The starting design is a nanobody that sits against the YjbR protein from Actinomycetes, mainly through its CDR2 and CDR3 loops. All structures and effects here come from comparing computed models, and none is measured. Residues are numbered sequentially along each chain, not by an antibody scheme.

Target: MPGGVGPSVDRVFWSVGRRVLAMYPGDEEGRMLRSPGLTTSGRFYAFATATDLVVKLPSVRVHELVHSGRGLSCAPRPGRPMKEWVRIPSPEEESCLSYLLEARTFVSAVAGNRRG

Starting binder: ELQLVESGGGLVQAGGSLTVSCAASGFTVGSNYMGWSRQAPGKERELVAGIIPEGITDYADTVKGRFTISRDNAKNTLYLQMNSLKPEDTAMYYCARLRYPSGRRLTPDYWGQGTQVTVSG

Structure prediction before any mutation:
């Protein structure tokens, strides 16, 4: 278990994620090995790790969050930050909801733009 | 036809490093949920690393910080870089394509033949 301070990111994510799933009944919970996540049309837009909410957002928004210090670069390969994913450390419930809805909107719009 | 072929296993001293590879054919690694699993003698198969099409990775606690999953989409190849190897990492290593059906359980639908990693000392 984490060191016993405040609610974990998992707990906040799970609580807020249920609200998002109620808003969008076609979305689904998913899970990477240890990280719960949310999908729309089979595409992940958010994960929770032990310390961070990880969300897919437009690149301008990611840059803004990282520049302001509110987000951290998401770089599964060192030195190669992902342009459309950002890590948000220990979000409060309301900011978690806001990020999830932003991410859901972005991923849903990208998925819906292709016509074949 | 779908195929996953692992390679790069071998014998390595404790504390050492090794990279195993998985060449895929019949589907695109970058468009699928991919993972590495391992099975030691007498033990159950264990997923140790995963990567989703979007590029986010995750790891089992037993390997976190020591193992890195990556892919080269141009070569349609998945990799597992293993550092600070321990005798407990000795296992047959399998790459897998993972299905993410409705619900919360990853279900593998293809496995390769595996590549043996043996850590001595």
């Amino acid at each position: 278990m984490p060191g016993g301070v405040g609610p974990s990111v998992d707990r906040v994510f799970w609580s807020v994620g249920r609200r998002v799933l109620a808003m969008y009944p076609g979305d689904e919970e998913g899970r990477m090995l240890r990280s719960p996540g949310l999908t729309t049309s089979g595409r992940f837009y958010a994960f929770a790790t032990a310390t961070d909410l990880v969300v897919k957002l437009p690149s301008v928004r990611v840059h803004e969050l990282v520049h302001s210090g509110r987000g951290l670069s998401c770089a599964p390969r060192p030195g190669r930050p992902m342009k459309e994913w950002v890590r948000i450390p220990s979000p409060e419930e309301e900011s978690c909801l806001s990020y999830l809805l932003e991410a859901r909107t972005f991923v849903s719009a990208v998925a819906g733009n292709r016509r074949g | 036809e779908l195929q996953l072929v692992e390679s790069g296993g071998g014998l390595v001293q404790a504390g050492g490093s090794l990279t195993v590879s998985c060449a895929a054919s019949g589907f695109t690694v970058g468009s699928n949920y991919m993972g590495w699993s391992r099975q030691a003698p007498g033990k159950e198969r264990e997923l140790v690393a995963g990567i989703i099409p979007e590029g986010i990775t995750d790891y089992a606690d037993t390997v976190k910080g020591r193992f890195t999953i990556s892919r080269d989409n141009a070569k349609n190849t998945l990799y597992l870089q293993m550092n600070s190897l321990k005798p407990e990492d000795t296992a047959m290593y399998y790459c897998a394509r993972l299905r993410y059906p409705s619900g919360r359980r990853l279900t593998p639908d293809y496995w390769g033949q595996g590549t043996q990693v043996t850590v001595s000392g």

In CDR2, I52 and I56 together cover a hydrophobic patch of target M32, F44, F47, M82 and W85. In CDR3, Y100 and R104 meet the target strand around E29. Binder Y33 rests on target F44, while framework residues L47 and D61 meet target L33 and R34. Each variant is made from the template, meaning the best design so far.

## Variant 1: S102K and R104H

Q: In CDR3, S102 grazes target E28, and R104 forms a salt bridge with target E29. Do S102K and R104H raise binding?

A: They don't; predicted binding is flat, and the template stays. K102 finds no stable partner, H104 only brushes E29, and binder Y100 loses its packing on target F44. The salt bridge appears dispensable.

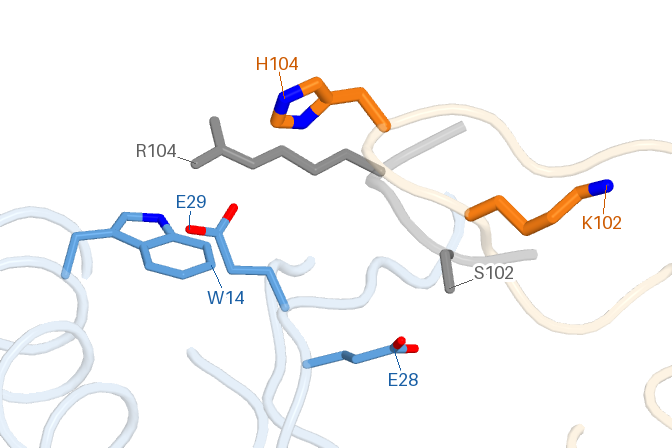
S102K and R104H, with old side chains gray, new ones orange, and target W14, E28 and E29 blue. Only one of the repeated predictions is pictured each time, with dashes for its possible hydrogen bonds; some don't hold up in repeat predictions, and the text doesn't count them.

## Variant 2: R104H

Q: Imagine that R104H alone replaces the arginine paired with target E29. How would affinity compare?

A: Predicted affinity is roughly unchanged. H104 makes only light contact with target E29, G30 and R31. The ion pair probably adds little, as is common where water competes for the charges.

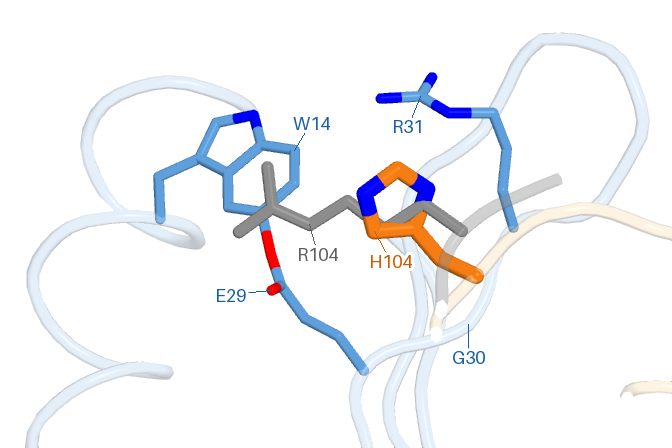
R104H beside target E29, G30 and R31.

## Variant 3: I51L and R104K

Q: I51 in CDR2 has no lasting target contact, while R104 pairs with target E29. Do I51L and R104K strengthen or weaken the complex?

A: They do neither in the model. L51 skims target M32, and K104 keeps the positive charge without keeping the salt bridge. Again, arginine seems unnecessary at 104.

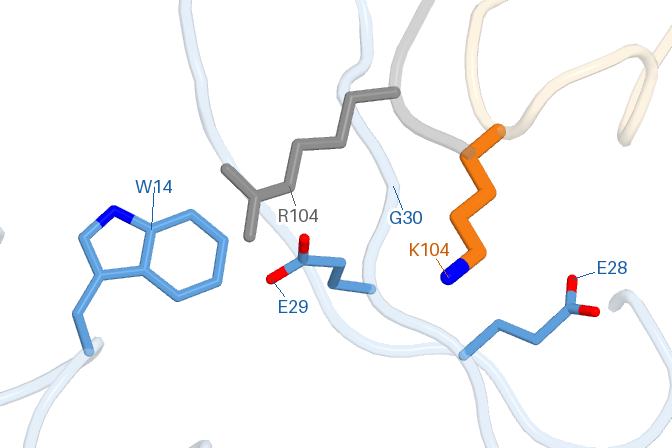
R104K near target E28, E29 and G30.

## Variant 4: E54D and R105T

Q: E54 in CDR2 forms a salt bridge with target R43 and leans on W85, while R105 in CDR3 has no settled partner. Do E54D and R105T raise binding?

A: They are predicted to, and this variant becomes the template. D54 pairs with target K56 instead and adds a hydrogen bond to W85. T105 brushes target R31, and binder Y100 gains a hydrogen bond to the backbone of target E29. The shorter acid plausibly fits better beside K56 and W85, though either substitution could contribute.

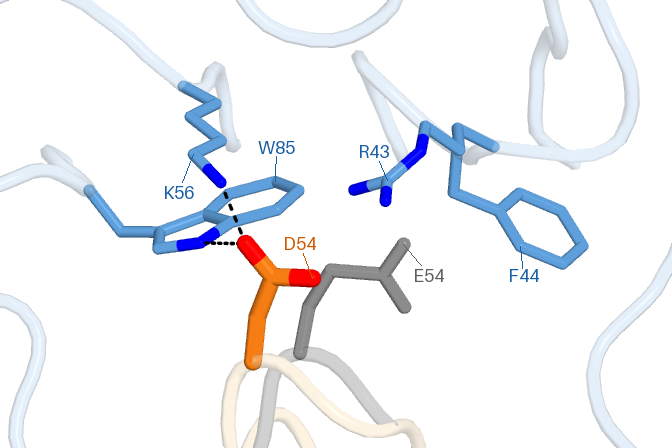
E54D among target R43, F44, K56 and W85.

## Variant 5: Y100L

Q: Y100 in CDR3 hydrogen-bonds to the backbone of target E29 and lies against G30, T39, G42 and F44. How would affinity compare with Y100L?

A: Predicted affinity is higher, and Y100L is carried forward. L100 keeps only the packing against F44, so the contacts alone don't explain the gain. Perhaps a smaller, nonpolar side chain settles there with less strain.

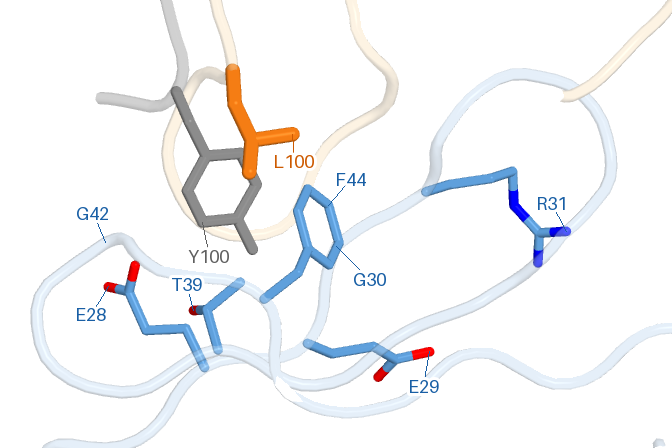
Y100L with target E29, G30, T39, G42 and F44.

## Variant 6: D58F

Q: D58 in CDR2 rests on target M32 and L33, and hydrogen-bonds to S35 and the backbone from L33 to S35. Does D58F strengthen or weaken the complex?

A: It strengthens the modelled complex and joins the template. F58 lies against target M32, S35 and F47. Binder L98 and L106 gain packing on target M32 and F44 respectively, while binder I52 leaves M32 and I56 leaves F47. Covering this hydrophobic surface with a ring probably pays better than burying a charge, even a hydrogen-bonded one.

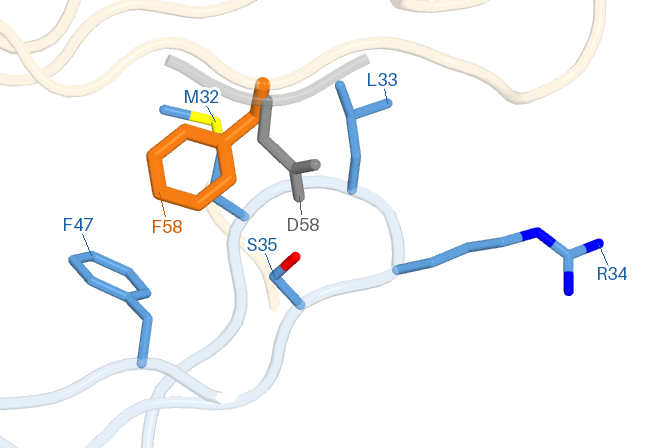
D58F against target M32, L33, R34, S35 and F47.

## Variant 7: G55V

Q: G55 in CDR2 lightly touches target P76 and M82. Does G55V raise binding?

A: It doesn't; it lowers predicted binding sharply. V55 just reaches target K83, while binder I56 and T57 lose their hold on target M82 and P76. Glycine may permit a turn or a close approach that a branched side chain prevents.

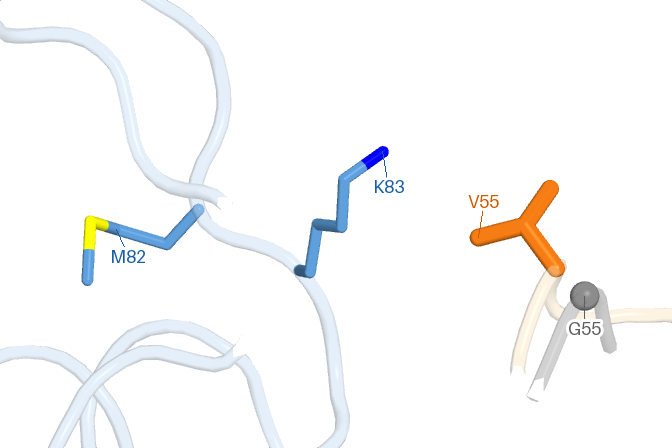
G55V near target M82 and K83.

## Variant 8: G50L and L98D

Q: G50 in CDR2 grazes target M32 and L33, and L98 in CDR3 presses on M32. How would a version with G50L and L98D compare in affinity?

A: Predicted affinity is far lower. The model finds no reliable placement for the binder, so new contacts cannot be read. Crowding at 50, a charge beside the methionine, or both could be responsible.

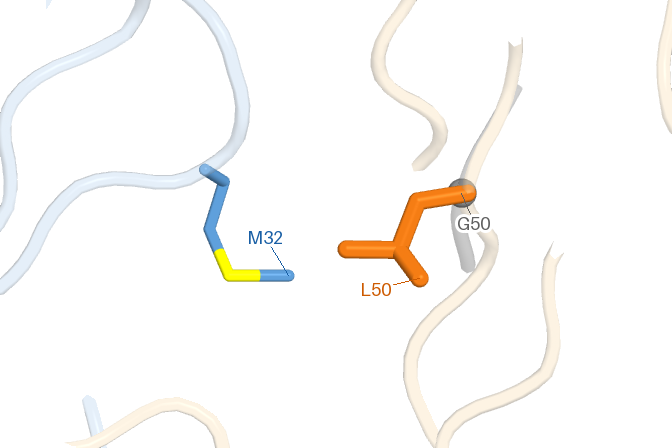
G50L beside target M32.

## Variant 9: I52L and G55H

Q: In CDR2, I52 sits on target F47 and W85, and G55 skims target P76 and M82. Do I52L and G55H strengthen or weaken the complex?

A: They greatly weaken it in the prediction. L52 meets target M32, F44 and F47, while H55 scarcely reaches M82. Binder F58 gains contact with target L33, and binder L98 loses M32. Given G55V, losing the glycine is a likely cause, but I52L may share the blame.

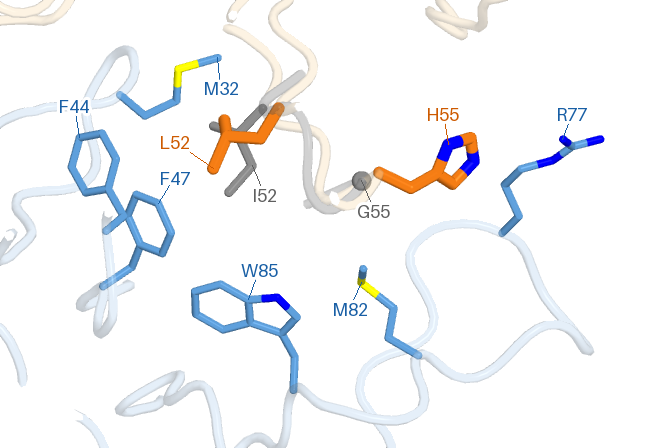
I52L and G55H with target M32, F44, F47, M82 and W85.

## Variant 10: S102Y and T105E

Q: In the template's CDR3, S102 now hydrogen-bonds to target E28, and T105 rests on target R31. Do S102Y and T105E raise binding?

A: They don't; predicted binding falls. Y102 only grazes E28, and E105 brushes target R31 and L33 without forming a salt bridge. Loosening both contacts may explain the loss, though the two effects cannot be separated.

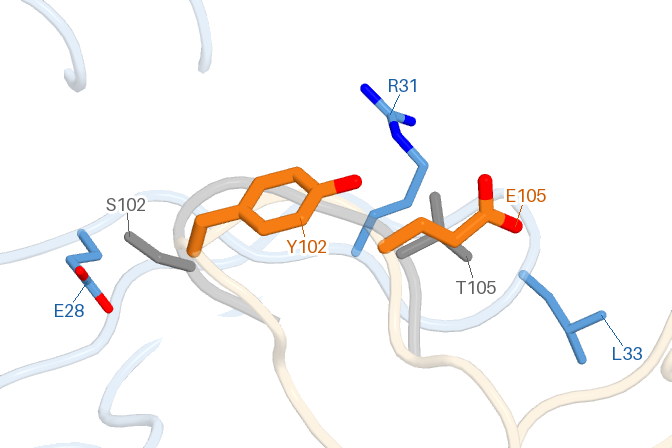
S102Y and T105E near target E28, R31 and L33.

## Variant 11: D54V

Q: Binder D54 forms a salt bridge with target K56 and a hydrogen bond with W85. Imagine changing it by D54V: how would affinity compare?

A: Computed affinity is far lower. V54 still leans on W85 but makes neither polar bond. Binder L100 gains contact with target T39, but binder Y33, T57 and R104 lose their links to target G42, P76 and R31. The aspartate seems to help position the whole binder.

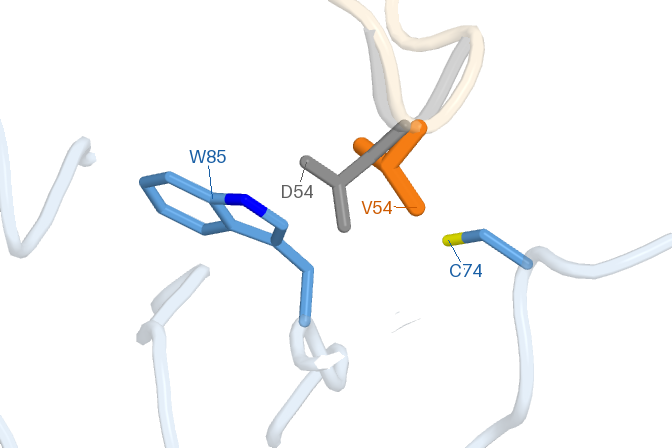
D54V by target C74 and W85, with the old binder overlaid on the new pose.

## Variant 12: F58I

Q: Binder F58 covers target M32, S35 and F47. Does F58I strengthen or weaken the complex?

A: It weakens the modelled complex severely. I58 touches target M32, L33 and S35 but misses F47. Binder I52 and I56 regain M32 and F47 respectively, while binder L98 loses M32. Hydrophobicity alone seems insufficient, and the ring's reach and flat shape probably matter.

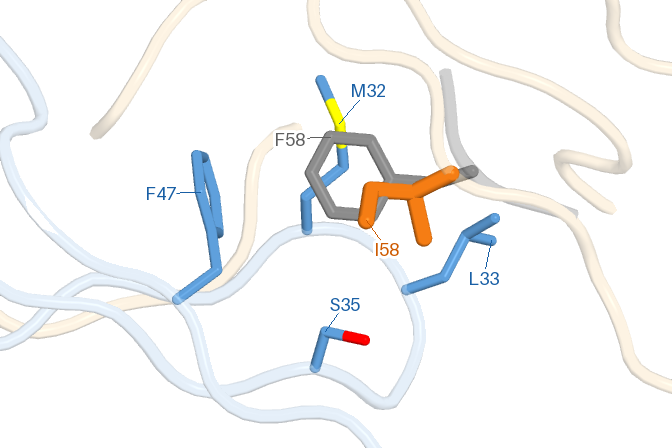
F58I against target M32, L33, S35 and F47.

## Variant 13: D54G

Q: D54G removes the CDR2 side chain that bonds to target K56 and W85. Does it raise binding?

A: It doesn't; predicted binding drops steeply. G54 merely skims target K83 and W85. Binder I56 moves from target M82 to V54 and C74, and binder Y33 and T57 lose target G42 and P76. Since valine also fares badly, the missing carboxylate is the likely common cause.

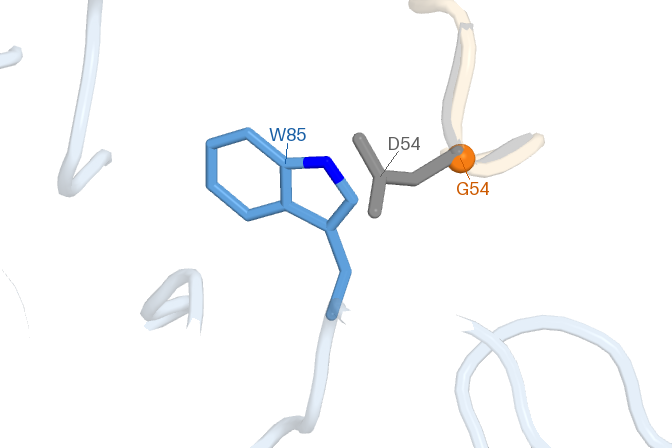
D54G by target W85, with the old binder overlaid on the new pose.

## Variant 14: S102R

Q: Binder S102 hydrogen-bonds to target E28. How would a version differing only by S102R compare in affinity?

A: Predicted affinity is comparable, so the template keeps serine. R102 forms a salt bridge with E28, apparently trading one polar contact for another of similar worth.

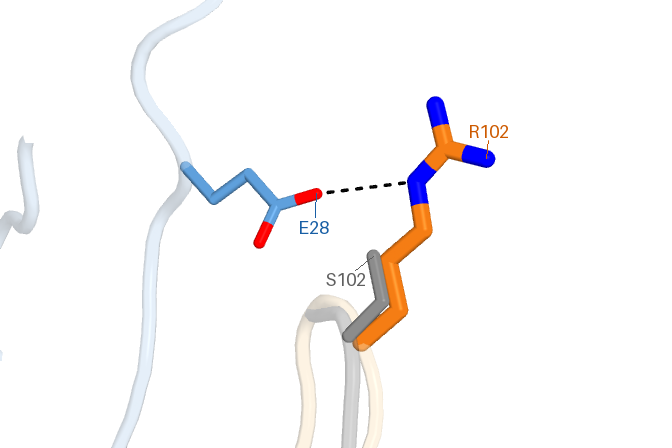
S102R beside target E28.

## Variant 15: R104K and T105R

Q: Binder R104 shares a backbone-to-backbone hydrogen bond with target R31, on which binder T105 also rests. Do R104K and T105R strengthen or weaken the complex?

A: The prediction is neither, and the template stays. K104 keeps the bond, which needs no particular side chain. R105 lies against R31 and hydrogen-bonds to the backbone of target L33, perhaps offsetting repulsion between the two arginines.

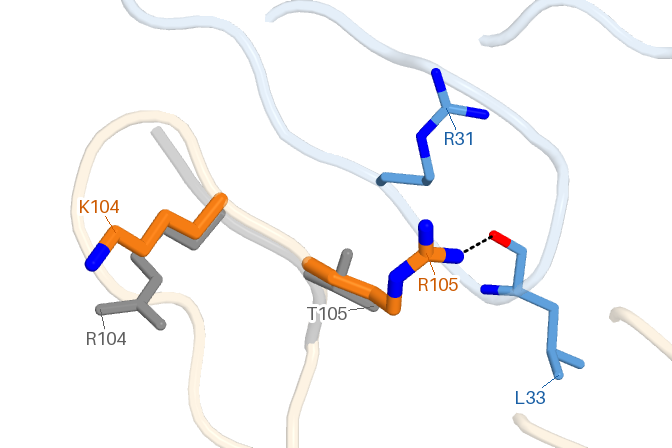
R104K and T105R near target R31 and L33.

## Variant 16: G55L and F58W

Q: In CDR2, G55 brushes target P76 and M82, and F58 lies on target M32, S35 and F47. Do G55L and F58W raise binding?

A: They don't; predicted binding is much lower, and no dependable pose emerges. Replacing the glycine could be enough to explain this, so the effect of the larger ring remains unknown.

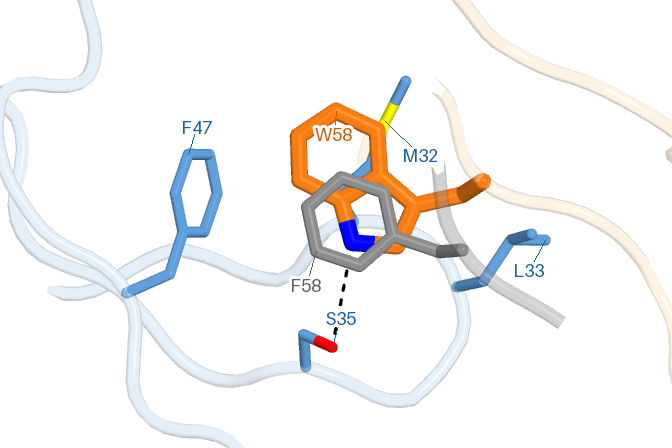
F58W with target M32, L33, S35 and F47.

## Variant 17: D54Y and L106I

Q: Binder D54 bonds to target K56 and W85. L106 in CDR3 nestles against target M32 and F44 and shares a backbone hydrogen bond with R31. How would affinity compare with D54Y and L106I?

A: Expected affinity is far lower, and the binder's placement is too uncertain to assign contacts. Losing the aspartate fits the earlier losses at 54, although branching nearer the backbone at 106 might also hurt.

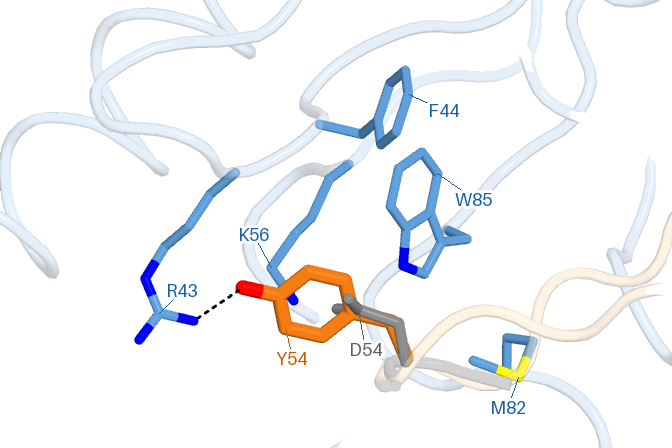
D54Y among target R43, F44, K56, M82 and W85.

## Variant 18: D54M and G55M

Q: Binder D54 engages target K56 and W85, while its neighbour G55 grazes target P76 and M82. Do D54M and G55M strengthen or weaken the complex?

A: They greatly weaken the predicted complex. M54 lies against target M82, K83 and W85, and M55 meets P76 as binder T57 loses it. Binder Y33 and L100 gain contacts with the target's F44 backbone and T39. These additions apparently cannot make up for the aspartate's bonds, the glycine's fit, or both.

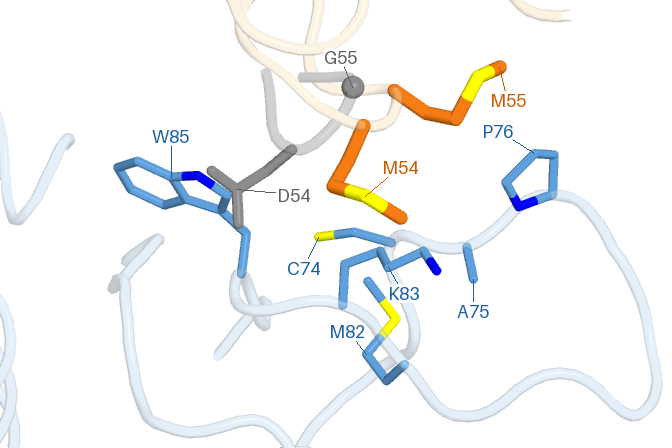
D54M and G55M by target P76, M82, K83 and W85, with the old binder overlaid on the new pose.

## What this target wants

The best design is variant 6, which carries E54D, D58F, Y100L and R105T. It is predicted to bind far better than the start, with a confidently modelled interface.

Final binder: ELQLVESGGGLVQAGGSLTVSCAASGFTVGSNYMGWSRQAPGKERELVAGIIPDGITFYADTVKGRFTISRDNAKNTLYLQMNSLKPEDTAMYYCARLRLPSGRTLTPDYWGQGTQVTVSG

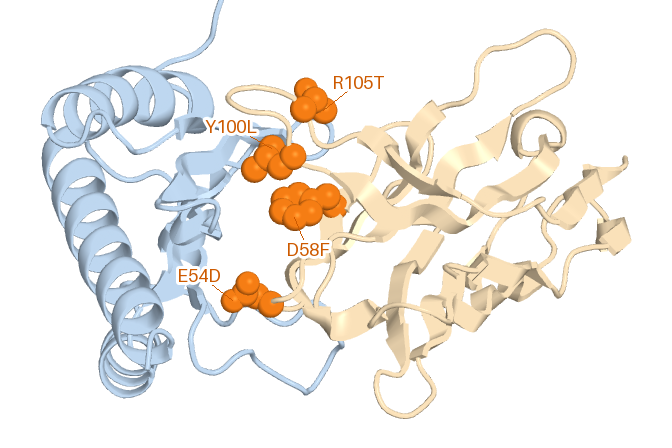
The final complex, with the target pale blue, the binder pale orange, and side chains that differ from the start as orange spheres.

The predictions favor a closely fitted CDR2. They call for aspartate at 54 to bond with target K56 and W85, glycine at 55 beside target P76 and M82, and phenylalanine at 58 to span target M32, S35 and F47. Binder I52 and I56 add hydrophobic packing around target W85, though neither is tested alone.

In CDR3, the models prefer leucine to tyrosine at 100, against target F44. Binder L98 and L106 extend the nonpolar cover over target M32 and F44, and the backbone at 104 and 106 bonds to target R31. The side chains at 102, 104 and 105 are more forgiving, and salt bridges to target E28 or E29 bring no clear predicted gain.

The substitutions to avoid, by these predictions, are those that remove the acid at 54, add a side chain at 55, or trade the ring at 58 for isoleucine. G50L with L98D and S102Y with T105E are also disfavored, although only as pairs, since none of the four is tested separately.